The target is the signal recognition particle 19 kDa protein from a Thermoplasmatota archaeon, and the starting design is a helical minibinder of 93 residues.

Target sequence: MVRKERKTWIIYPEYFDKSKSRSEGRRVPTELSVSSPKLKEIGAILDSLDIPNRLEKYQHHPASWYEGNGRVFIPKQKGSKQEILKIIAEKLKERKKEQ

Starting design: GEEELEEALDEELDEEFGEELDEFEEMLGPHGYLLMRNLYRMLRNGTISERDARRFREILRRYRNYSPYEIAERIEDERLRNIMLSVIRRIQQ

Predicted structure:
Amino acid sequence: MVRKERKTWIIYPEYFDKSKSRSEGRRVPTELSVSSPKLKEIGAILDSLDIPNRLEKYQHHPASWYEGNGRVFIPKQKGSKQEILKIIAEKLKERKKEQ
Amino acid sequence: GEEELEEALDEELDEEFGEELDEFEEMLGPHGYLLMRNLYRMLRNGTISERDARRFREILRRYRNYSPYEIAERIEDERLRNIMLSVIRRIQQ
């Protein structure tokens, strides 16, 4: 049986966290990062971009040692994953400036 | 400082290997990304060979449903196993 092609990307809040090193999970430059990014903020940004998304807040995963800060699933977008991460980061910064 | 040098190197690795690193994150979660980025850092600085890197990729793909220490236990080559253990410990700091 042929394995189905993967069709989603997973996005973690740690990707955008200015307090994290890249070894701790940050995926965008610190200048594009924010303090305390929240899962539902990322979901709201994806909603505003009209990108379908599914939030997963709690994960009991004995085989995994990653932090339980939630994750979001989106369909793969045109372009690279890094491109969408930078867009999300910019929107997160806009939200933090308004606060 | 040491953190600033790591930042610059990690940015280079993300640019060069980002699609492959994303594949391992999809497979193994965020620590899969971190495992492979640390291994590619070692490849770039000569600590491991290209052949070693290919073997680590195969091992991670084969045992993707196992915990990190369970994966390390399945590495028969003592040198490669010790490298994997050192990376796992670094990530868990």

The binder's first helix lays a row of acids (E7, D14, D22, E25 and E26) against target R22, R26, R27, K81 and R6, with E25 also touching target Y12 and Y15. Its second helix covers target Y12, R22 to E24, R27, W65 and Y66, while binder P68 in the fourth helix also rests on W65.

All structures and effects described here come from computation, not experiment. Each round mutates the parent, the best design so far, and its mutations are dropped unless it becomes the new parent.

What happens when two aspartates in the first helix are lengthened, with D14E+D22E? The pair is predicted to stabilize the complex greatly, and this design becomes the parent. Binder position 14 switches its salt bridge from target R22 to R27. Position 22 leaves R27 to lie against target R6 and W9, hydrogen bond to the backbone of I10 and pair with K81. Glutamate's extra methylene plausibly supplies the reach, though this round cannot divide the credit.

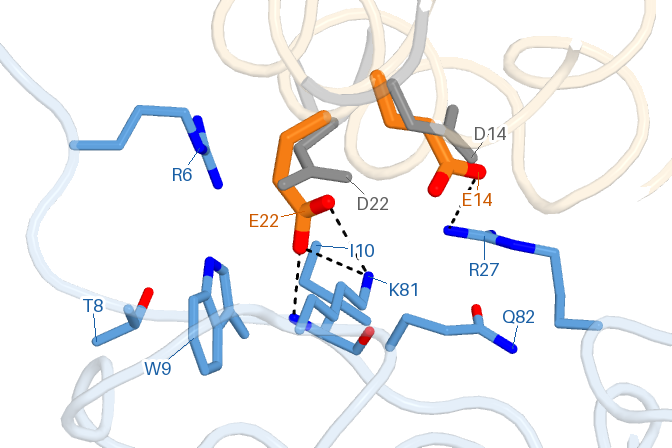
D22E+D14E near target R6, W9, I10, R27 and K81, with the old binder laid onto the new pose, old side chains in gray, new ones in orange and target residues in blue. Each close-up shows one of several predicted models, with close polar atoms joined by dashes; the text goes by what most predictions agree on, which may be fewer bonds.

What if one of them is reversed, with E22D? The modelled interaction gets much weaker. Binder D22 forms salt bridges with target R27 and K81 but loses the contacts with R6, W9 and the I10 backbone. The charge is unchanged, so length appears to be what matters.

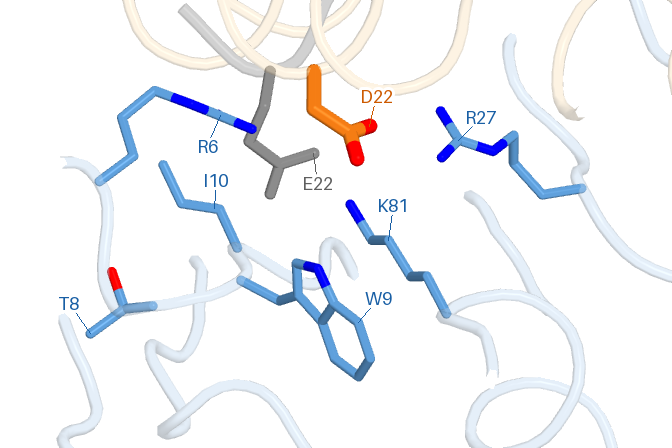
E22D with target R6, W9, I10, R27 and K81.

How does E7N+H31R, with one mutation in each of the first two helices, compare? It scores below the parent. Binder N7 hydrogen bonds to target R22 but loses the contact E7 had with P29. Binder R31 still lies against target W65, without histidine's hydrogen bond to that residue's backbone or its contact with Y66. Either loss could be responsible.

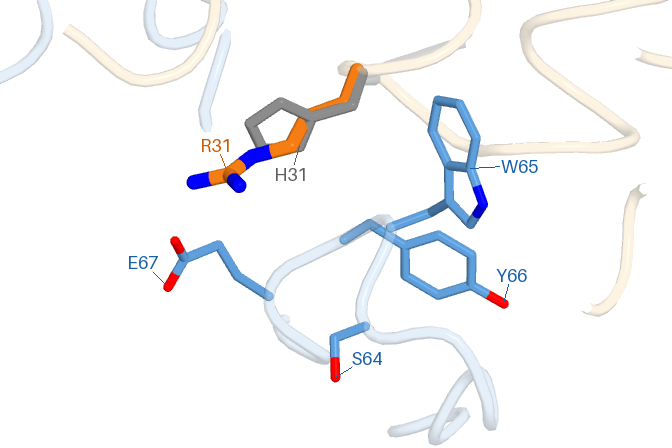
H31R with target S64, W65, Y66 and E67.

What comes of E6R+E25R+R61L+Y66W? The predicted effect is strongly negative. The binder cannot be placed reliably, so there are no new contacts to read. One suspect is E25R, which puts a positive charge where the parent's glutamate pairs with target R27 and K81, but the other mutations may contribute.

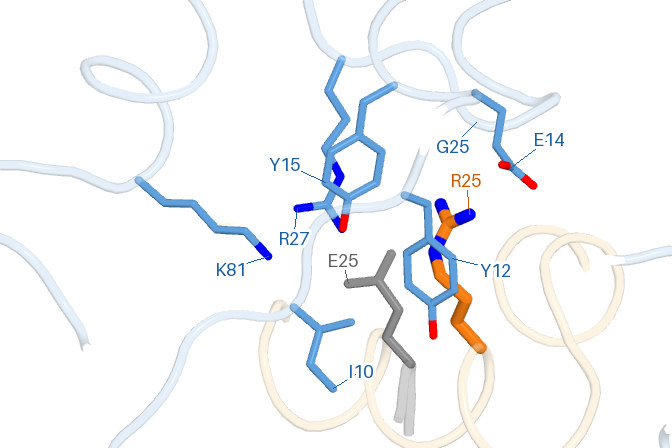
E25R with target Y12, Y15, R27 and K81.

And E25D+L35F, which shortens an acid and enlarges a hydrophobic residue? This design scores far below the parent. Binder D25 keeps its hydrogen bond to target Y15 and its salt bridge to K81, but no longer pairs with R27 or nestles against Y15. In the second helix, F35 only grazes target W65, where leucine sat snugly. Both sites seem to fit less well.

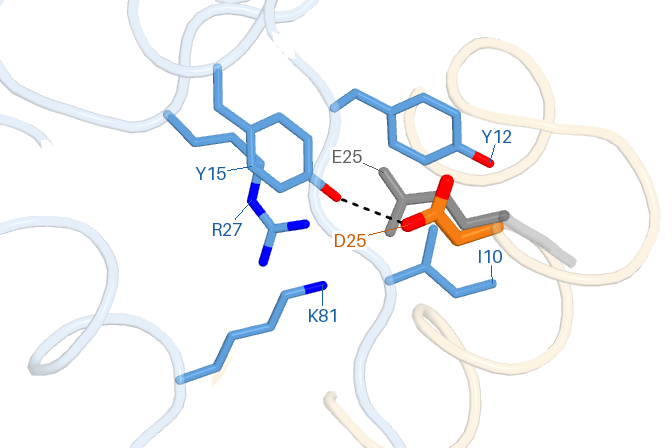
E25D with target I10, Y12, Y15, R27 and K81.

What does E6S do, near the start of the first helix? It is predicted to destabilize the complex severely. Binder E6 only brushes target R22 and serine has no consistent partner, so the local contacts do not explain the size of the effect. Elsewhere the helix changes partners, with binder E7 losing target P29 and E11 losing Q82.

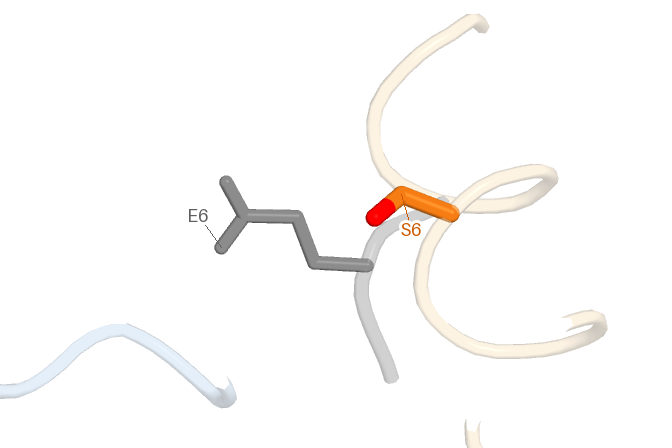
E6S, with the old binder laid onto the new pose and no target residue near enough to draw.

How does the design respond to D10S+G29A? The modelled interaction becomes far weaker. Binder S10 still touches target R22 but cannot replace aspartate's salt bridge. In the loop after the first helix, A29 skims target Y12 and H61 as glycine did, but no longer Y66. The lost charge pair is a plausible cause, although alanine might also constrain the turn.

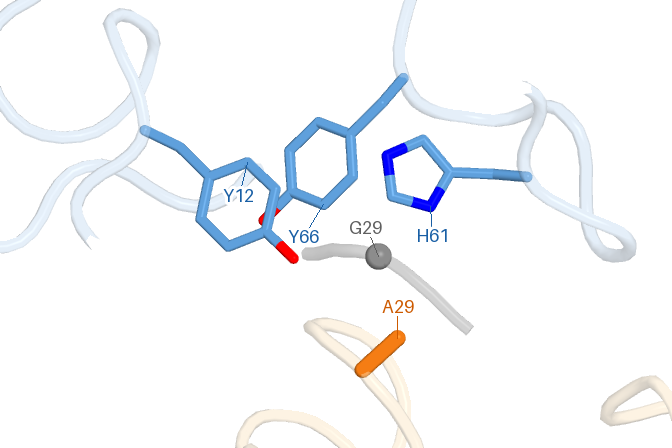
G29A with target Y12, H61 and Y66.

What about exchanging an acid in the first helix for methionine, with E7M? The predicted effect is positive, and M7 is carried into the new parent. It keeps glutamate's contacts with target R22 and P29 and adds V28. A flexible, nonpolar side chain probably suits the valine, the proline and the aliphatic stem of the arginine better than a carboxylate does.

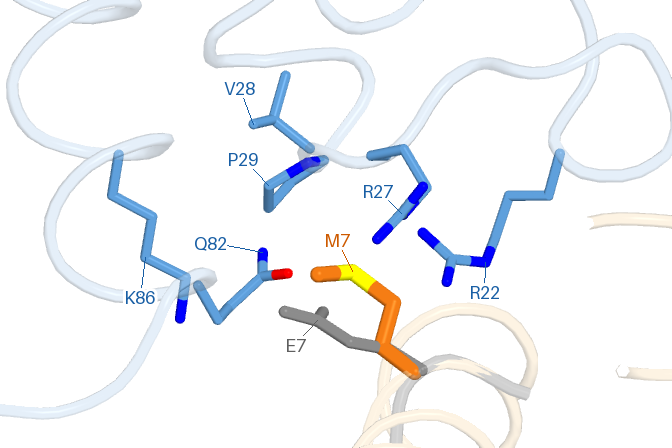
E7M with target R22, R27, V28 and P29.

Where does M7S+R61K lead? The result scores well below the parent, by a large margin. Binder S7 touches only target R22, giving up V28 and P29, and nearby E3 loses its hydrogen bonds to target T30. In the third helix, R61 sat near the like charge of target R3, while K61 has no regular contact. The lost nonpolar contact at position 7 is the likelier cause.

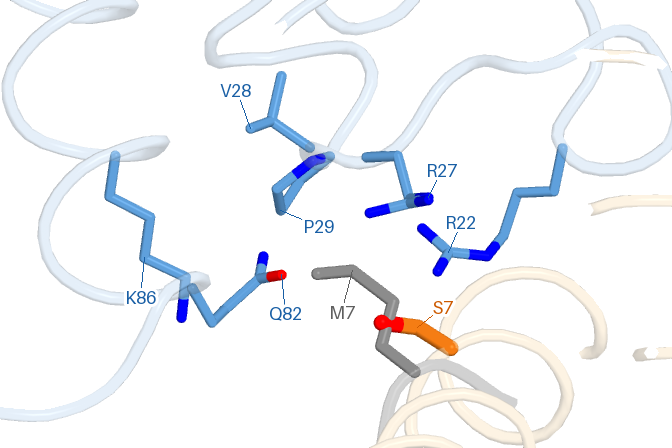
M7S with target R22, V28 and P29.

How does E26L, toward the end of the first helix, fare? The modelled interaction gets weaker. Leucine preserves the contacts with target I10 and F73, but the salt bridge to R6 disappears, as does the hydrogen bond from the binder's backbone to target R71. Nonpolar contact alone apparently does not make up for them.

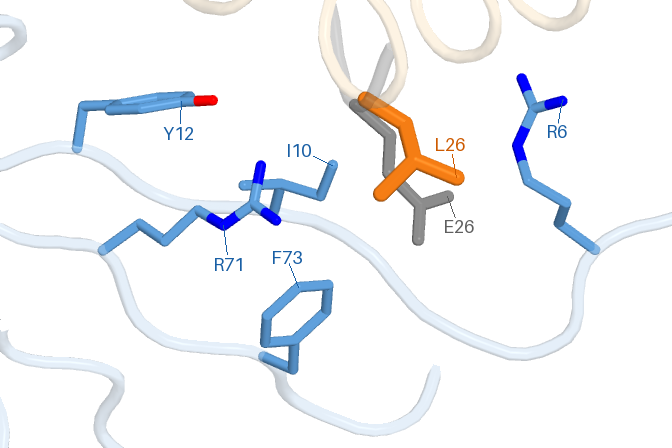
E26L with target R6, I10, R71 and F73.

What is the effect of M7F+E25D? The combination is predicted to destabilize the complex greatly. Binder F7 retains methionine's partners and adds target R27. D25 keeps its hydrogen bonds to target Y12 and Y15 but loses the close fit against them and the salt bridges to R27 and K81. That points toward position 25 and leaves phenylalanine's own effect unknown.

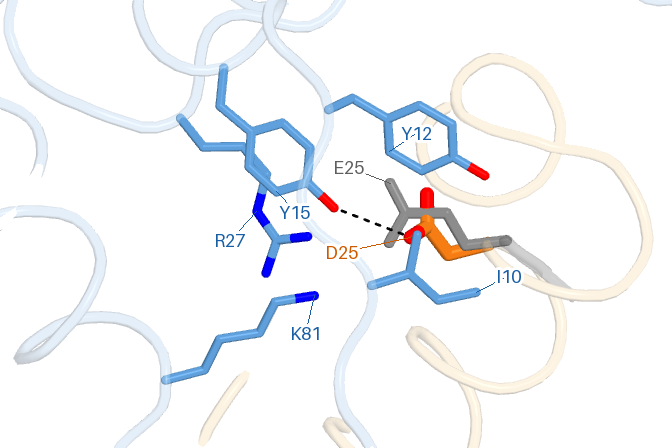
E25D with target Y12, Y15, R27 and K81.

What does an aromatic ring do at position 26, with E26F? It scores below the parent. Like leucine, phenylalanine lies against target I10 and F73 while forfeiting the links to R6 and R71. Binder E19 also loses its hold on target R6, which suggests that the loss extends along the helix.

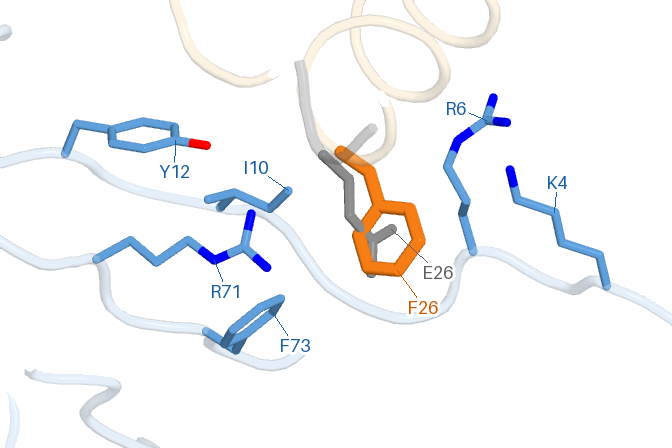
E26F with target R6, I10, R71 and F73.

And E25D by itself? The predicted effect is negative and large. Binder D25 stays with target Y12 and pairs with R71, but lets go of Y15, R27 and K81. Hydrogen bonds from binder E22, E26 and H31 vanish too. Shortening this side chain is enough to do the damage, probably because it takes glutamate's length to span the tyrosines and the basic residues together.

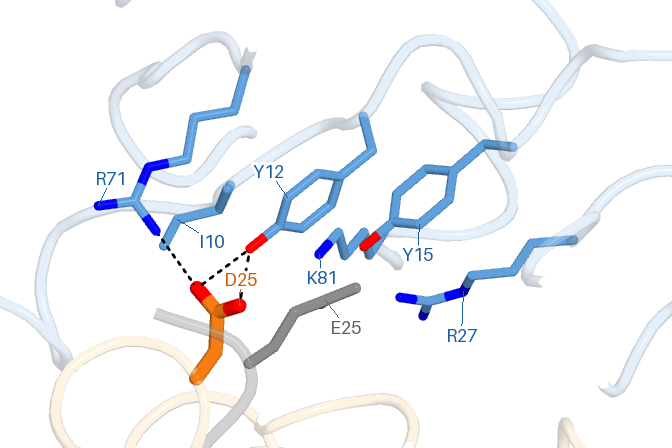
E25D with target Y12, Y15, R27, R71 and K81.

What follows from S67D, in the loop before the fourth helix? It is predicted to destabilize the complex. Serine lightly touches target A63 and W65, and aspartate just as lightly touches P62 and A63. Such faint contacts explain little, though a charge may be poorly suited to these largely nonpolar neighbours.

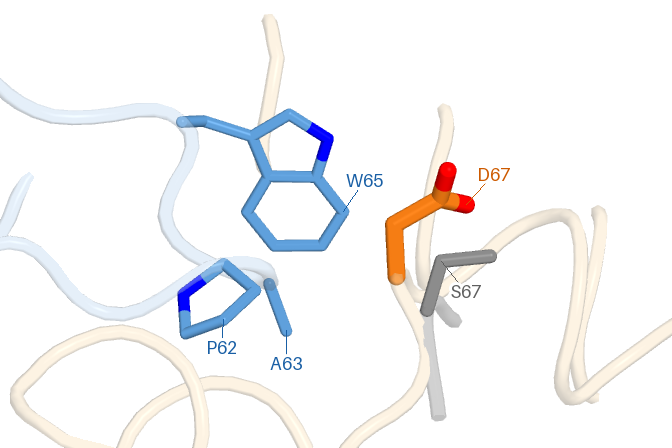
S67D with target P62, A63 and W65.

How do the scattered mutations L28F+E73R+M84F+Q92M add up? The modelled interaction gets stronger, and all four pass into the new parent. At the end of the first helix, F28 takes over leucine's contact with target W65. In the fifth helix, M92 now rests on that tryptophan and F84 grazes it, where neither predecessor made lasting contact. Binder R73, like E73, stays clear of the target. A fuller nonpolar pocket around W65 is a reasonable explanation, but no single mutation can be credited.

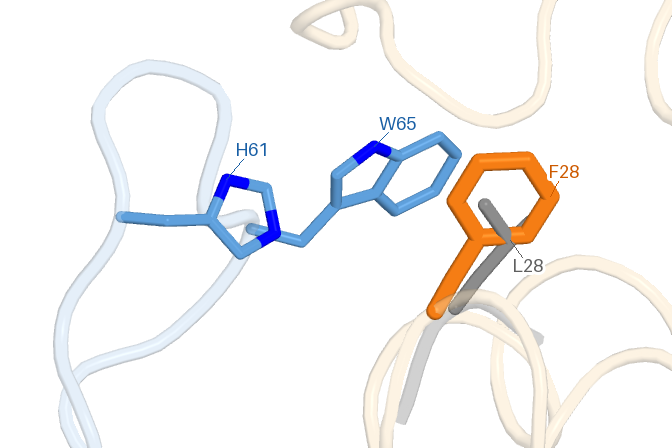
L28F with target H61 and W65.

What does E22D do in this parent? The design scores below it. Binder D22 pairs with target K76 and gives up R6, W9, the I10 backbone and K81. Farther up the helix, binder M7 loses target R22 and V28. Aspartate again finds a positive partner but seems too short to reach the target's strand.

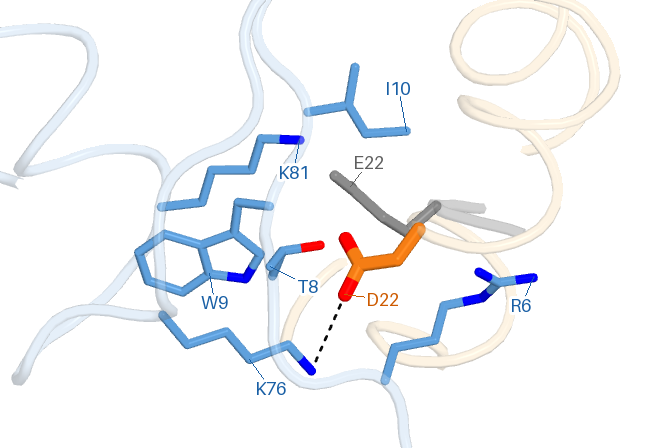
E22D with target R6, W9, I10, K76 and K81.

What happens with E26F+Y33F? The modelled interaction is essentially unchanged, so the parent stays. Binder F26 loses the salt bridge to target R6 but lies against I10, R71 and F73, this time keeping the backbone hydrogen bond to R71. In the second helix, F33 touches target R27 as tyrosine did. The retained hydrogen bond may soften the cost of E26F, but both the parent and position 33 differ from the earlier test.

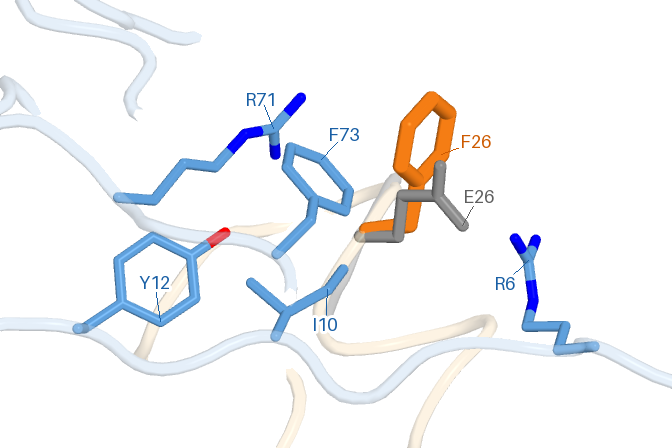
E26F with target R6, I10, R71 and F73.

How about D10S+F28Y? The predicted effect is sharply negative. Binder S10 only brushes target R22, where aspartate formed a salt bridge, while Y28 stays against target W65. D10S has now appeared in two much lower-scoring designs, which implicates the salt bridge, although it is never tested alone and the new hydroxyl could also be costly.

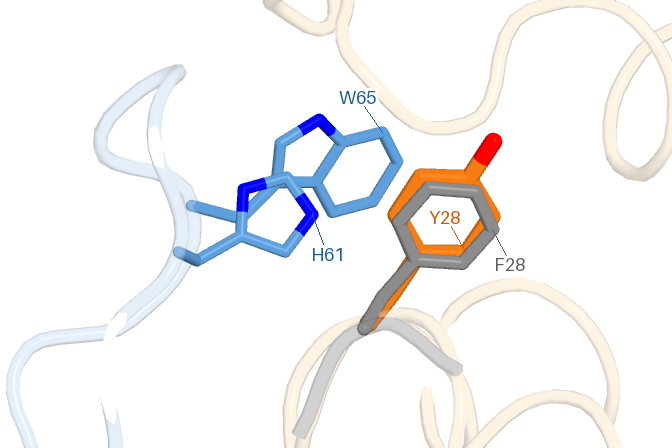
F28Y with target H61 and W65.

What does E14L do, midway along the first helix? It scores far below the parent. Leucine scarcely reaches target R27 and cannot pair with its charge. Binder M7 also loses target V28, and binder E22 loses target R6 and W9, suggesting that this salt bridge helps seat the whole helix.

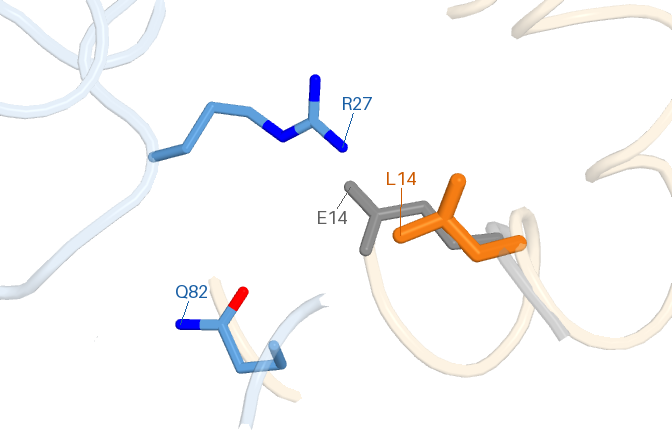
E14L with target R27 and Q82.

The best design overall carries E7M+D14E+D22E+L28F+E73R+M84F+Q92M. It scores far above the start, and its interface is predicted with confidence.

Final design: GEEELEMALDEELEEEFGEELEEFEEMFGPHGYLLMRNLYRMLRNGTISERDARRFREILRRYRNYSPYEIARRIEDERLRNIFLSVIRRIMQ

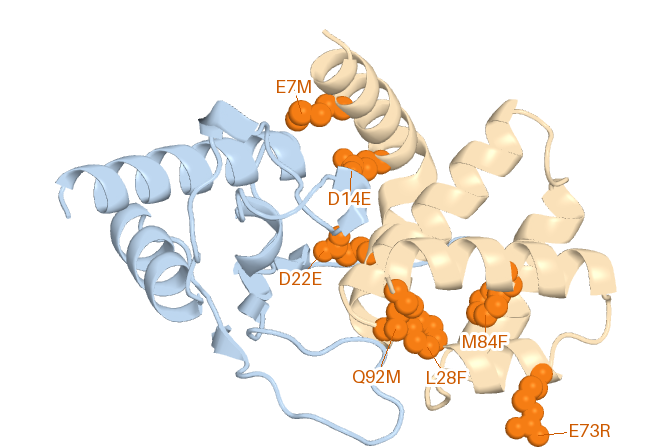
The whole final complex, with the target in pale blue, the binder in pale orange and the side chains that differ from the start as orange spheres.

The predictions favor a binder whose first helix presents acids of the proper length to the target's basic face. That means glutamate at binder position 14 for target R27, at 22 for K81 and the strand at W9 and I10, and at 25 for Y12, Y15, R27 and K81. They also favor keeping binder E26 for target R6 and, less certainly, D10 for target R22.

Two regions are predicted to suit nonpolar side chains. Methionine at binder position 7 fits target V28 and P29, and binder F28, L35, L60, P68, I71, I88 and M92 gather around target W65, alongside H31. The predictions argue against aspartate at binder positions 22, 25 or 67, leucine at 14 or 26, and serine at 6. Small polar residues at 7 or 10 and a positive charge at 25 also look unfavorable, though they appear only in combination with other mutations.